Scientist: Which surface does this minibinder cover on PurS, a subunit of phosphoribosylformylglycinamidine synthase?

The target is: MSIEFRFAVNVLPKPGILDPQGRAVEGSLAHLSIEGVTGVRVGRRVELTVAAEDEGAARAVVERLAGELLSNPLIEAFGVELLGATSSTTSAGSPTAAAPTTSTGQAGR

The starting binder is: GKRFTYEAMGEEFTFEYDPNDDLAFLNIALDMADRLAAVVEARVEKLVKKYGLNKEQREEAELEEYMKQAEDFEEFLKGLDEHLANQ

Folding the sequences together gives this model.
């Protein structure tokens, strides 16, 4: 039985690798009289759905996609975040009042 | 408007801007950041074609080229900051 898992892949430059867009933002802060902001990192967020038999299988697919297509592993790192899951026979869009613990998760079916 | 010209790696980059625009630094810096990405890809691609690089050799060339461009970008930002401060 297939389950649909929703994921986010967040791609950012690796620590120690120049982030030109982040540096551009940081450099402009003084010109805007903004203080106290450092460490600006600019990246991409890709949200997607994967059908798989369980979360482990789904995550493996997403991590492979993230490393092979969505990021350049020479200069970027990625993180994978599970946003939620829905079975093909389960009512979609259950009200938030029935939500599981952390905000997403496999609903108390 | 005003112009900022920066020379690096045998190329000249020119940017026009409004001196009254509080976002001039950001817009010019983001424009250069986009050009850096294209420069890295173009130079690596030339090396791949010229020498028939395999996957590992291509990755090594890409990282080396990126690090060179990173140093140039830091110098660019300093020059831009000094230019705008004198306007």
């Amino acid at each position: 039985m297939s389950i649909e898992f929703r994921f986010a892949v967040n791609v950012l430059p690796k620590p120690g690798i120049l982030d030109p867009q982040g540096r551009a933002v940081e450099g402009s802060l003084a010109h805007l009289s903004i203080e106290g902001v450092t460490g600006v990192r600019v990246g991409r967020r890709v949200e997607l759905t994967v059908a798989a038999e369980d979360e482990g299988a789904a995550r493996a697919v997403v991590e492979r996609l993230a490393g092979e297509l969505l990021s350049n592993p020479l200069i970027e790192a990625f993180g994978v975040e599970l946003l939620g899951a829905t079975s093909s026979t389960t009512s979609a869009g259950s009200p938030t009042a029935a939500a599981p613990t952390t905000s997403t998760g496999q609903a108390g079916r | 408007g005003k112009r900022f010209t920066y020379e690096a790696m045998g190329e000249e980059f020119t940017f026009e801007y409004d001196p009254n625009d509080d976002l001039a630094f950001l817009n010019i810096a983001l424009d250069m950041a986009d050009r850096l990405a294209a420069v890295v890809e173009a130079r690596v691609e030339k090396l791949v074609k010229k020498y028939g690089l395999n996957k590992e050799q291509r990755e090594e060339a890409e990282l080396e080229e990126y690090m060179k461009q990173a140093e140039d970008f830091e110098e660019f930002l300093k020059g831009l900051d000094e230019h705008l401060a004198n306007q």

Colleague: Its two helices cover a target helix running from about P20 to L32, plus the loops around I17 and L74. Every structure and outcome here is predicted, and none rests on a binding measurement.

Scientist: The first step is A29V, where the binder's alanine rests against target A24. Which way does affinity move?

Colleague: Downward, in the prediction. The variant has no reliable placement on the target. Branched valine may be too bulky where the helices approach closely.

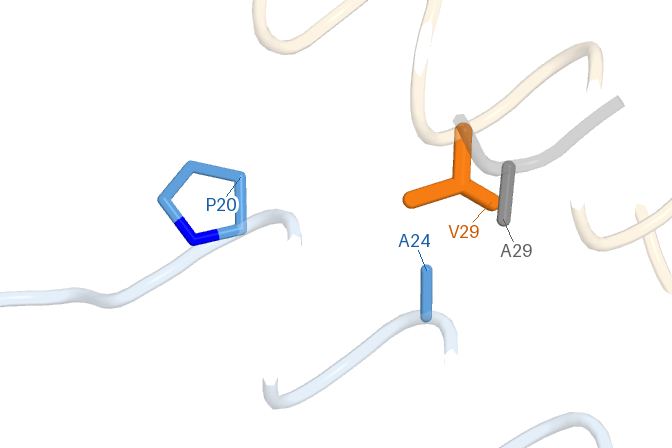
A29V near target P20 and A24, with the old side chain gray, the new one orange and target residues blue. Only one of the repeated predictions is pictured each time, with dashes for its possible hydrogen bonds; the discussion ignores those that don't recur across predictions.

Scientist: Binder F25 touches target G27, S28 and H31, while binder L26 touches target A24, V25 and S28. Does F25P with L26V impair binding?

Colleague: Yes, predicted binding is impaired, and no convincing complex forms. Proline could disturb the helix and valine shortens the reach, but their effects can't be separated.

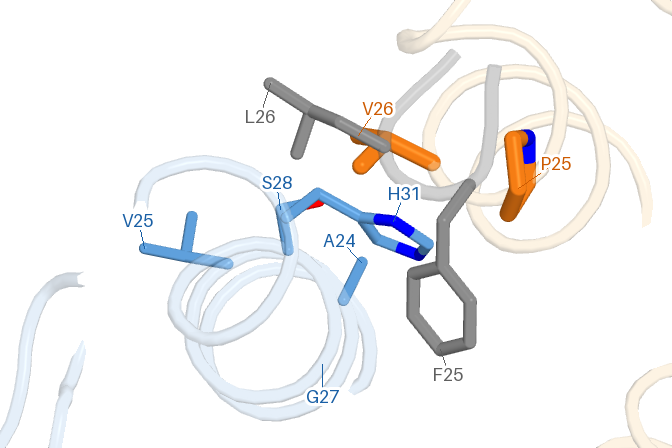
F25P and L26V beside target A24, V25, G27, S28 and H31.

Scientist: Take that same L26 and binder L30, which meets target Q21 and A24. Is binding better after L26I with L30V, or not?

Colleague: Not better; it's predicted to be worse, with the binder's position uncertain. Both replacements branch near the backbone, which may suit this helix less than leucine does.

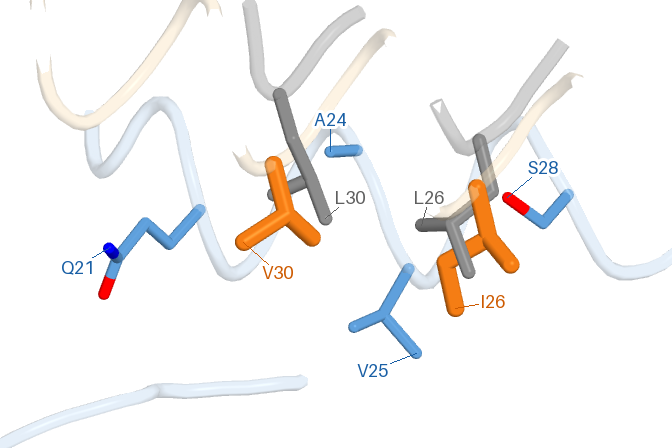
L26I and L30V with target Q21, A24, V25 and S28.

Scientist: Binder L63 only grazes target L74 and I75. True or false: the L63D variant binds less tightly than the working design, still our starting sequence.

Colleague: False; computed binding is roughly equal, and the edit isn't kept. Aspartate makes no lasting contact, and binder E62 loses its hydrogen bond to target N72. The leucine probably contributes little here.

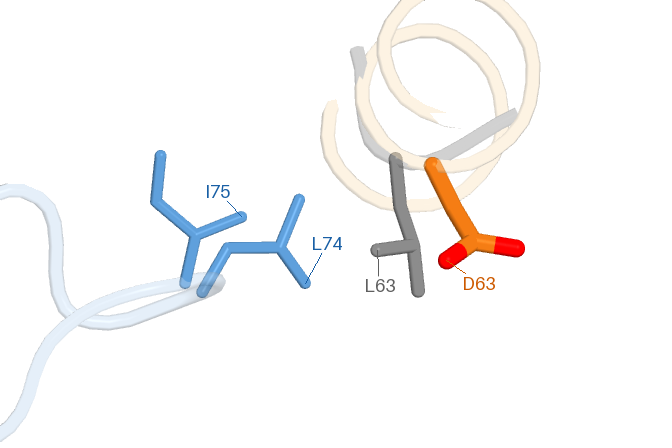
L63D next to target L74 and I75.

Scientist: Binder A33 sits against target P20, and binder E59 against target L74. How would A33L with E59R change engagement?

Colleague: It weakens the modelled engagement, leaving no dependable arrangement to inspect. Crowding by leucine or the charge reversal could be responsible.

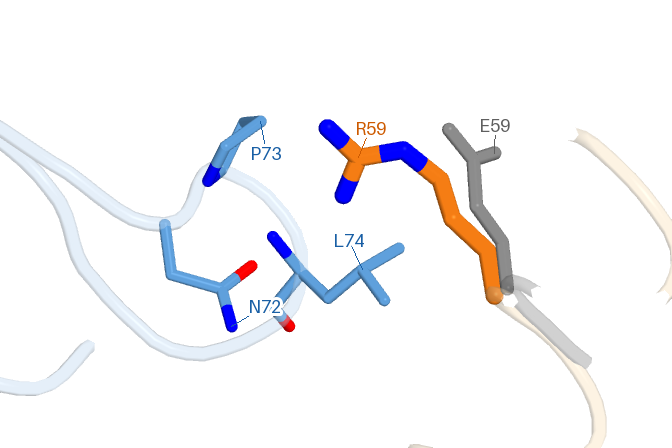
E59R overlaid on the earlier pose, near target N72, P73 and L74.

Scientist: Binder F25 covers target G27, S28 and H31, and binder L77 leans on target R23. With F25Q and L77D, would the binder hold on more firmly?

Colleague: No, less firmly by prediction, and without a settled pose. Two hydrophobic contacts turn polar together, so lost packing at either is plausible.

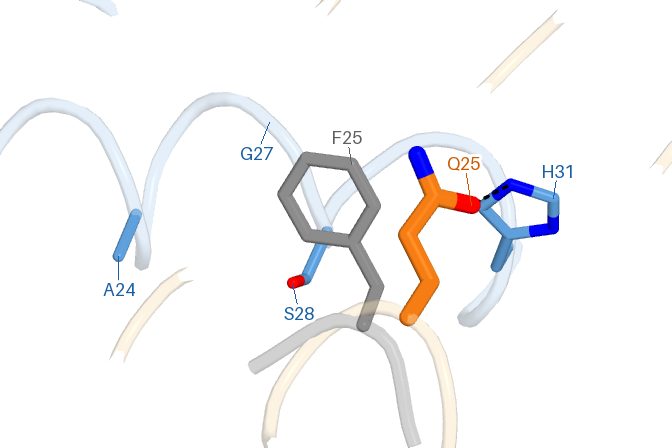
F25Q alongside target A24, G27, S28 and H31.

Scientist: L30M replaces the binder leucine lying against target Q21 and A24. In which direction does affinity move?

Colleague: Upward, as computed, so L30M enters the working design. Methionine keeps both contacts, and binder A33 now also touches target Q21. The flexible, unbranched chain may let the helices settle together better.

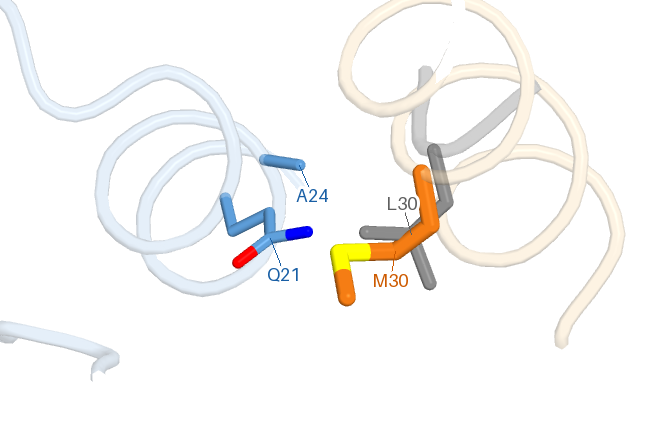
L30M with target Q21 and A24.

Scientist: Binder E59 contacts target L74. Does E59W impair binding?

Colleague: No, it improves predicted binding and is carried forward. Tryptophan lies across target N72, P73 and L74, with a backbone hydrogen bond to N72. Binder L63 gains packing against target L74 and I75, and binder Y66 against target I17, while binder A33 and E62 lose touch with target Q21 and L74, respectively. The broad ring probably covers this loop better than glutamate can.

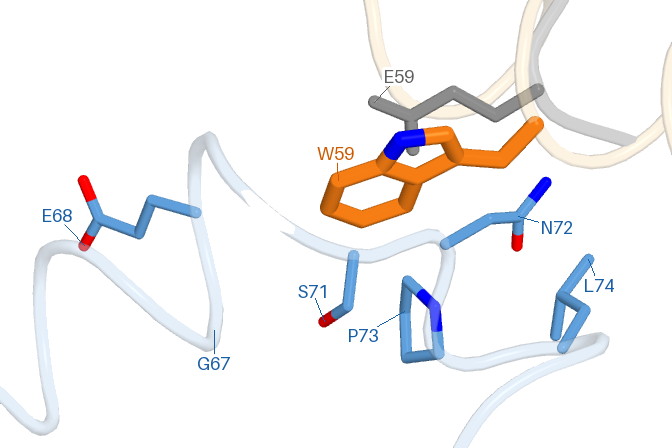
E59W, with the old binder overlaid on the new pose, near target N72, P73 and L74.

Scientist: Binder E62 hydrogen-bonds to target N72, and binder L63 now nestles against target L74 and I75. Is binding better after E62R with L63M, or not?

Colleague: It's predicted to be far worse, and no trustworthy complex emerges. Arginine may disrupt the fit around target N72, though methionine could share the blame.

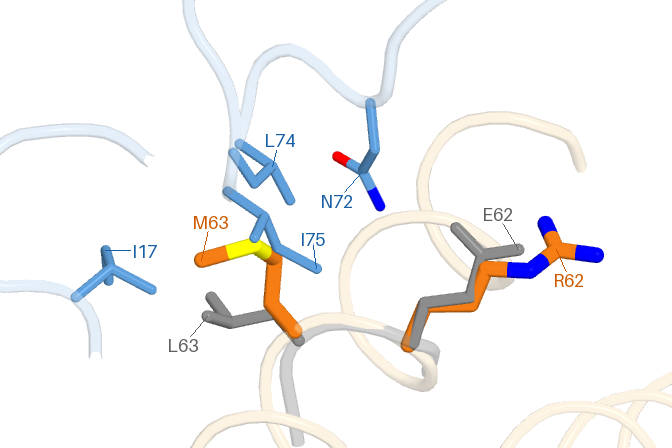
E62R and L63M overlaid on the earlier pose, with target I17, N72, L74 and I75.

Scientist: Binder F25 lies over target G27, S28 and H31, and binder L63 over target L74 and I75. True or false: with F25Y and L63Y, the variant binds less tightly than the working design.

Colleague: False; it's expected to bind more tightly, and both edits stay. Each tyrosine touches the same residues as its predecessor, so the contacts don't explain the gain. Fuller surface coverage is possible, but neither edit can be credited alone.

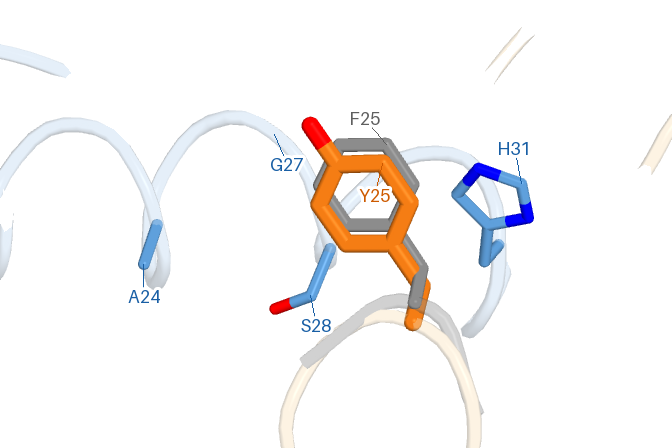
F25Y beside target A24, G27, S28 and H31.

Scientist: How would E62T, replacing the binder glutamate that hydrogen-bonds to target N72, change engagement?

Colleague: It weakens engagement in the model. Threonine merely brushes target N72 and I75, and is probably too short to make the bond. That bond also disappears with L63D at no evident cost, so glutamate's length or charge may matter too.

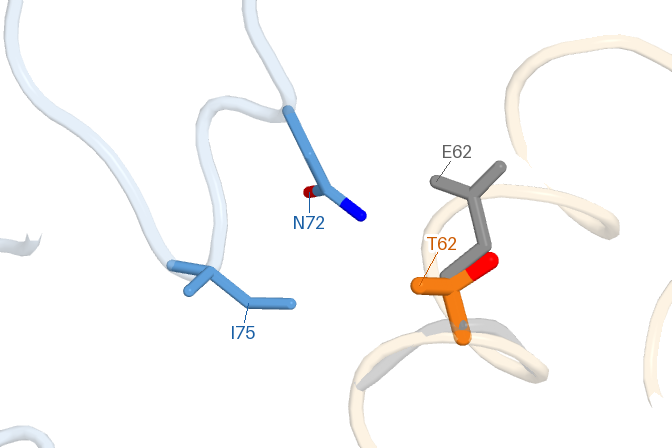
E62T near target N72 and I75.

Scientist: Binder A33 touches target P20. With A33Y in place, would the binder hold on more firmly?

Colleague: No, about as firmly as before, the prediction says, so alanine stays. Tyrosine reaches target P20 and Q21, and binder F73 picks up target A24. However, binder M30 loses target A24, and binder D34 loses a hydrogen bond to target Q21. The gains and losses may cancel.

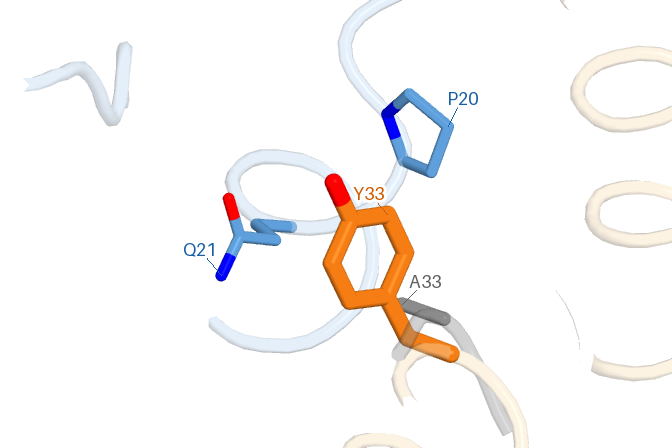
A33Y with target P20 and Q21.

Scientist: D22, in a binder loop, hardly reaches target L32. Where does affinity go with D22V?

Colleague: Nowhere; predicted affinity stays put, as does the working design. Valine does settle against target L32, but this peripheral contact may bury too little to matter.

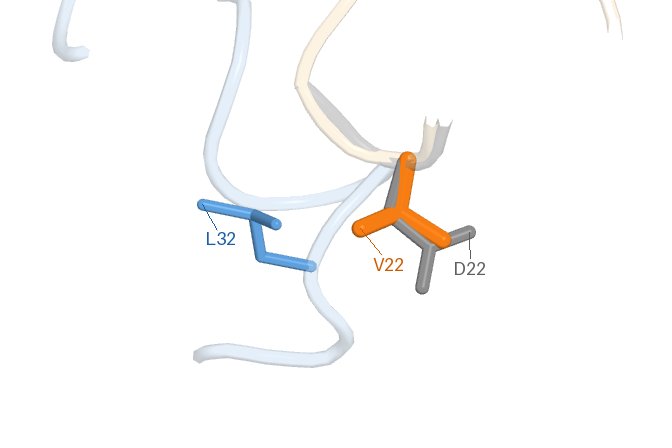
D22V next to target L32.

Scientist: In the working design, W59 rests on target N72 and P73 and has a backbone hydrogen bond with N72. Does W59H impair binding?

Colleague: Yes, modelled binding is impaired. Histidine keeps the bond and both partners, so those alone don't account for it. Its smaller, more polar ring probably buries less of the loop.

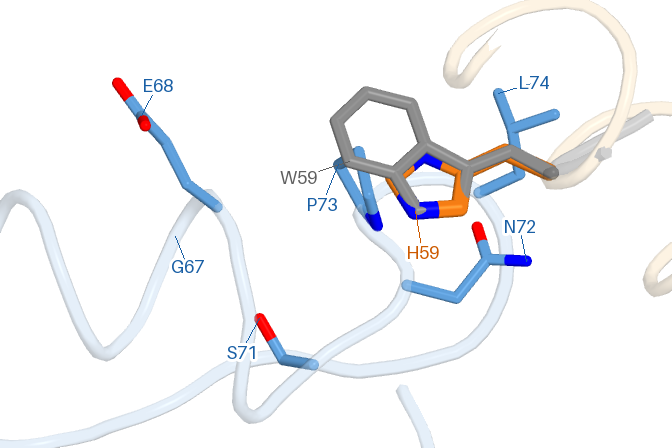
W59H among target G67, E68, S71, N72, P73 and L74.

Scientist: A33G removes the binder methyl group that meets target P20. Is binding better afterward, or not?

Colleague: Not better; it's computed to be worse. Glycine scarcely contacts target P20. Binder L26, Y63 and F73 gain contacts with target A24, I17 and L18, respectively, but binder Y66 loses target I17 and its hydrogen bond to the target L18 backbone. Glycine likely costs both packing and helix stability.

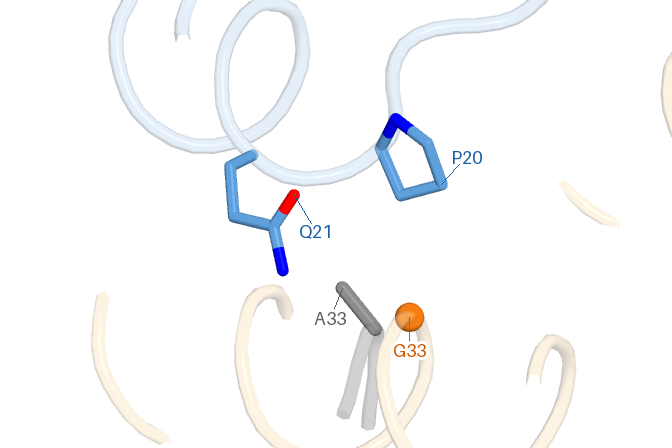
A33G beside target P20 and Q21.

Scientist: Binder Y25 spans target G27, S28 and H31. True or false: the Y25S variant binds less tightly than the working design.

Colleague: True, it's predicted to bind less tightly. Serine retains only target H31. Binder L26 gains a backbone hydrogen bond with target S28, while binder D81 loses its bond to target H31. A ring seems suited to the flat patch left by the target's glycine, which serine can't cover.

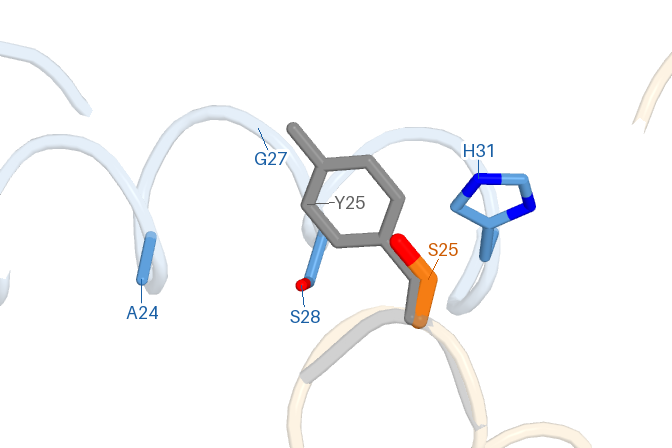
Y25S with target A24, G27, S28 and H31.

Scientist: Which design comes out best overall?

Colleague: The one carrying F25Y, L30M, E59W and L63Y. Its predicted binding is far better than the start's, and its interface is modelled with confidence.

Its sequence is: GKRFTYEAMGEEFTFEYDPNDDLAYLNIAMDMADRLAAVVEARVEKLVKKYGLNKEQRWEAEYEEYMKQAEDFEEFLKGLDEHLANQ

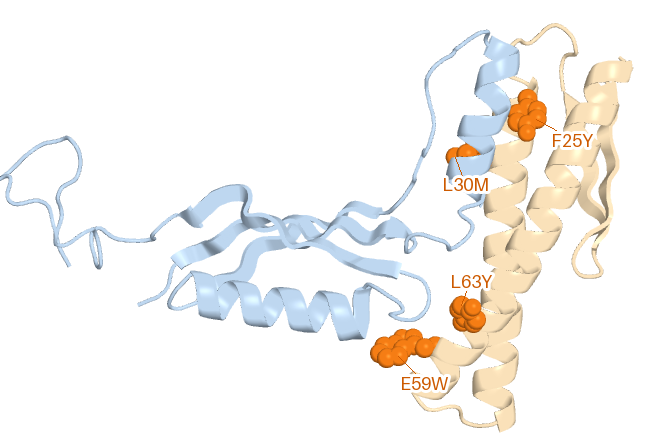
The final complex, with the target pale blue, the binder pale orange and side chains that differ from the start as orange spheres.

Scientist: So what does this target want from a binder?

Colleague: Along the target helix, the predictions favor an aromatic ring at binder position 25, methionine at 30 and a small alanine at 29. At binder position 33, alanine suffices and tyrosine is tolerated. Against the target loop from N72 to I75, they favor tryptophan at binder position 59 and glutamate at 62, with tyrosine at 63 supported only together with tyrosine at 25. Binder Y66 bonds to the target L18 backbone and binder E74 forms a salt bridge with target R23, though no edit tests either.

The predictions argue against valine at binder position 29, glycine at 33, and smaller side chains at 25, 59 or 62. Proline in the first helix, branching near the backbone at 26 and 30, arginine at 59 or 62, and aspartate at 77 are also suspect, but only on the evidence of paired edits.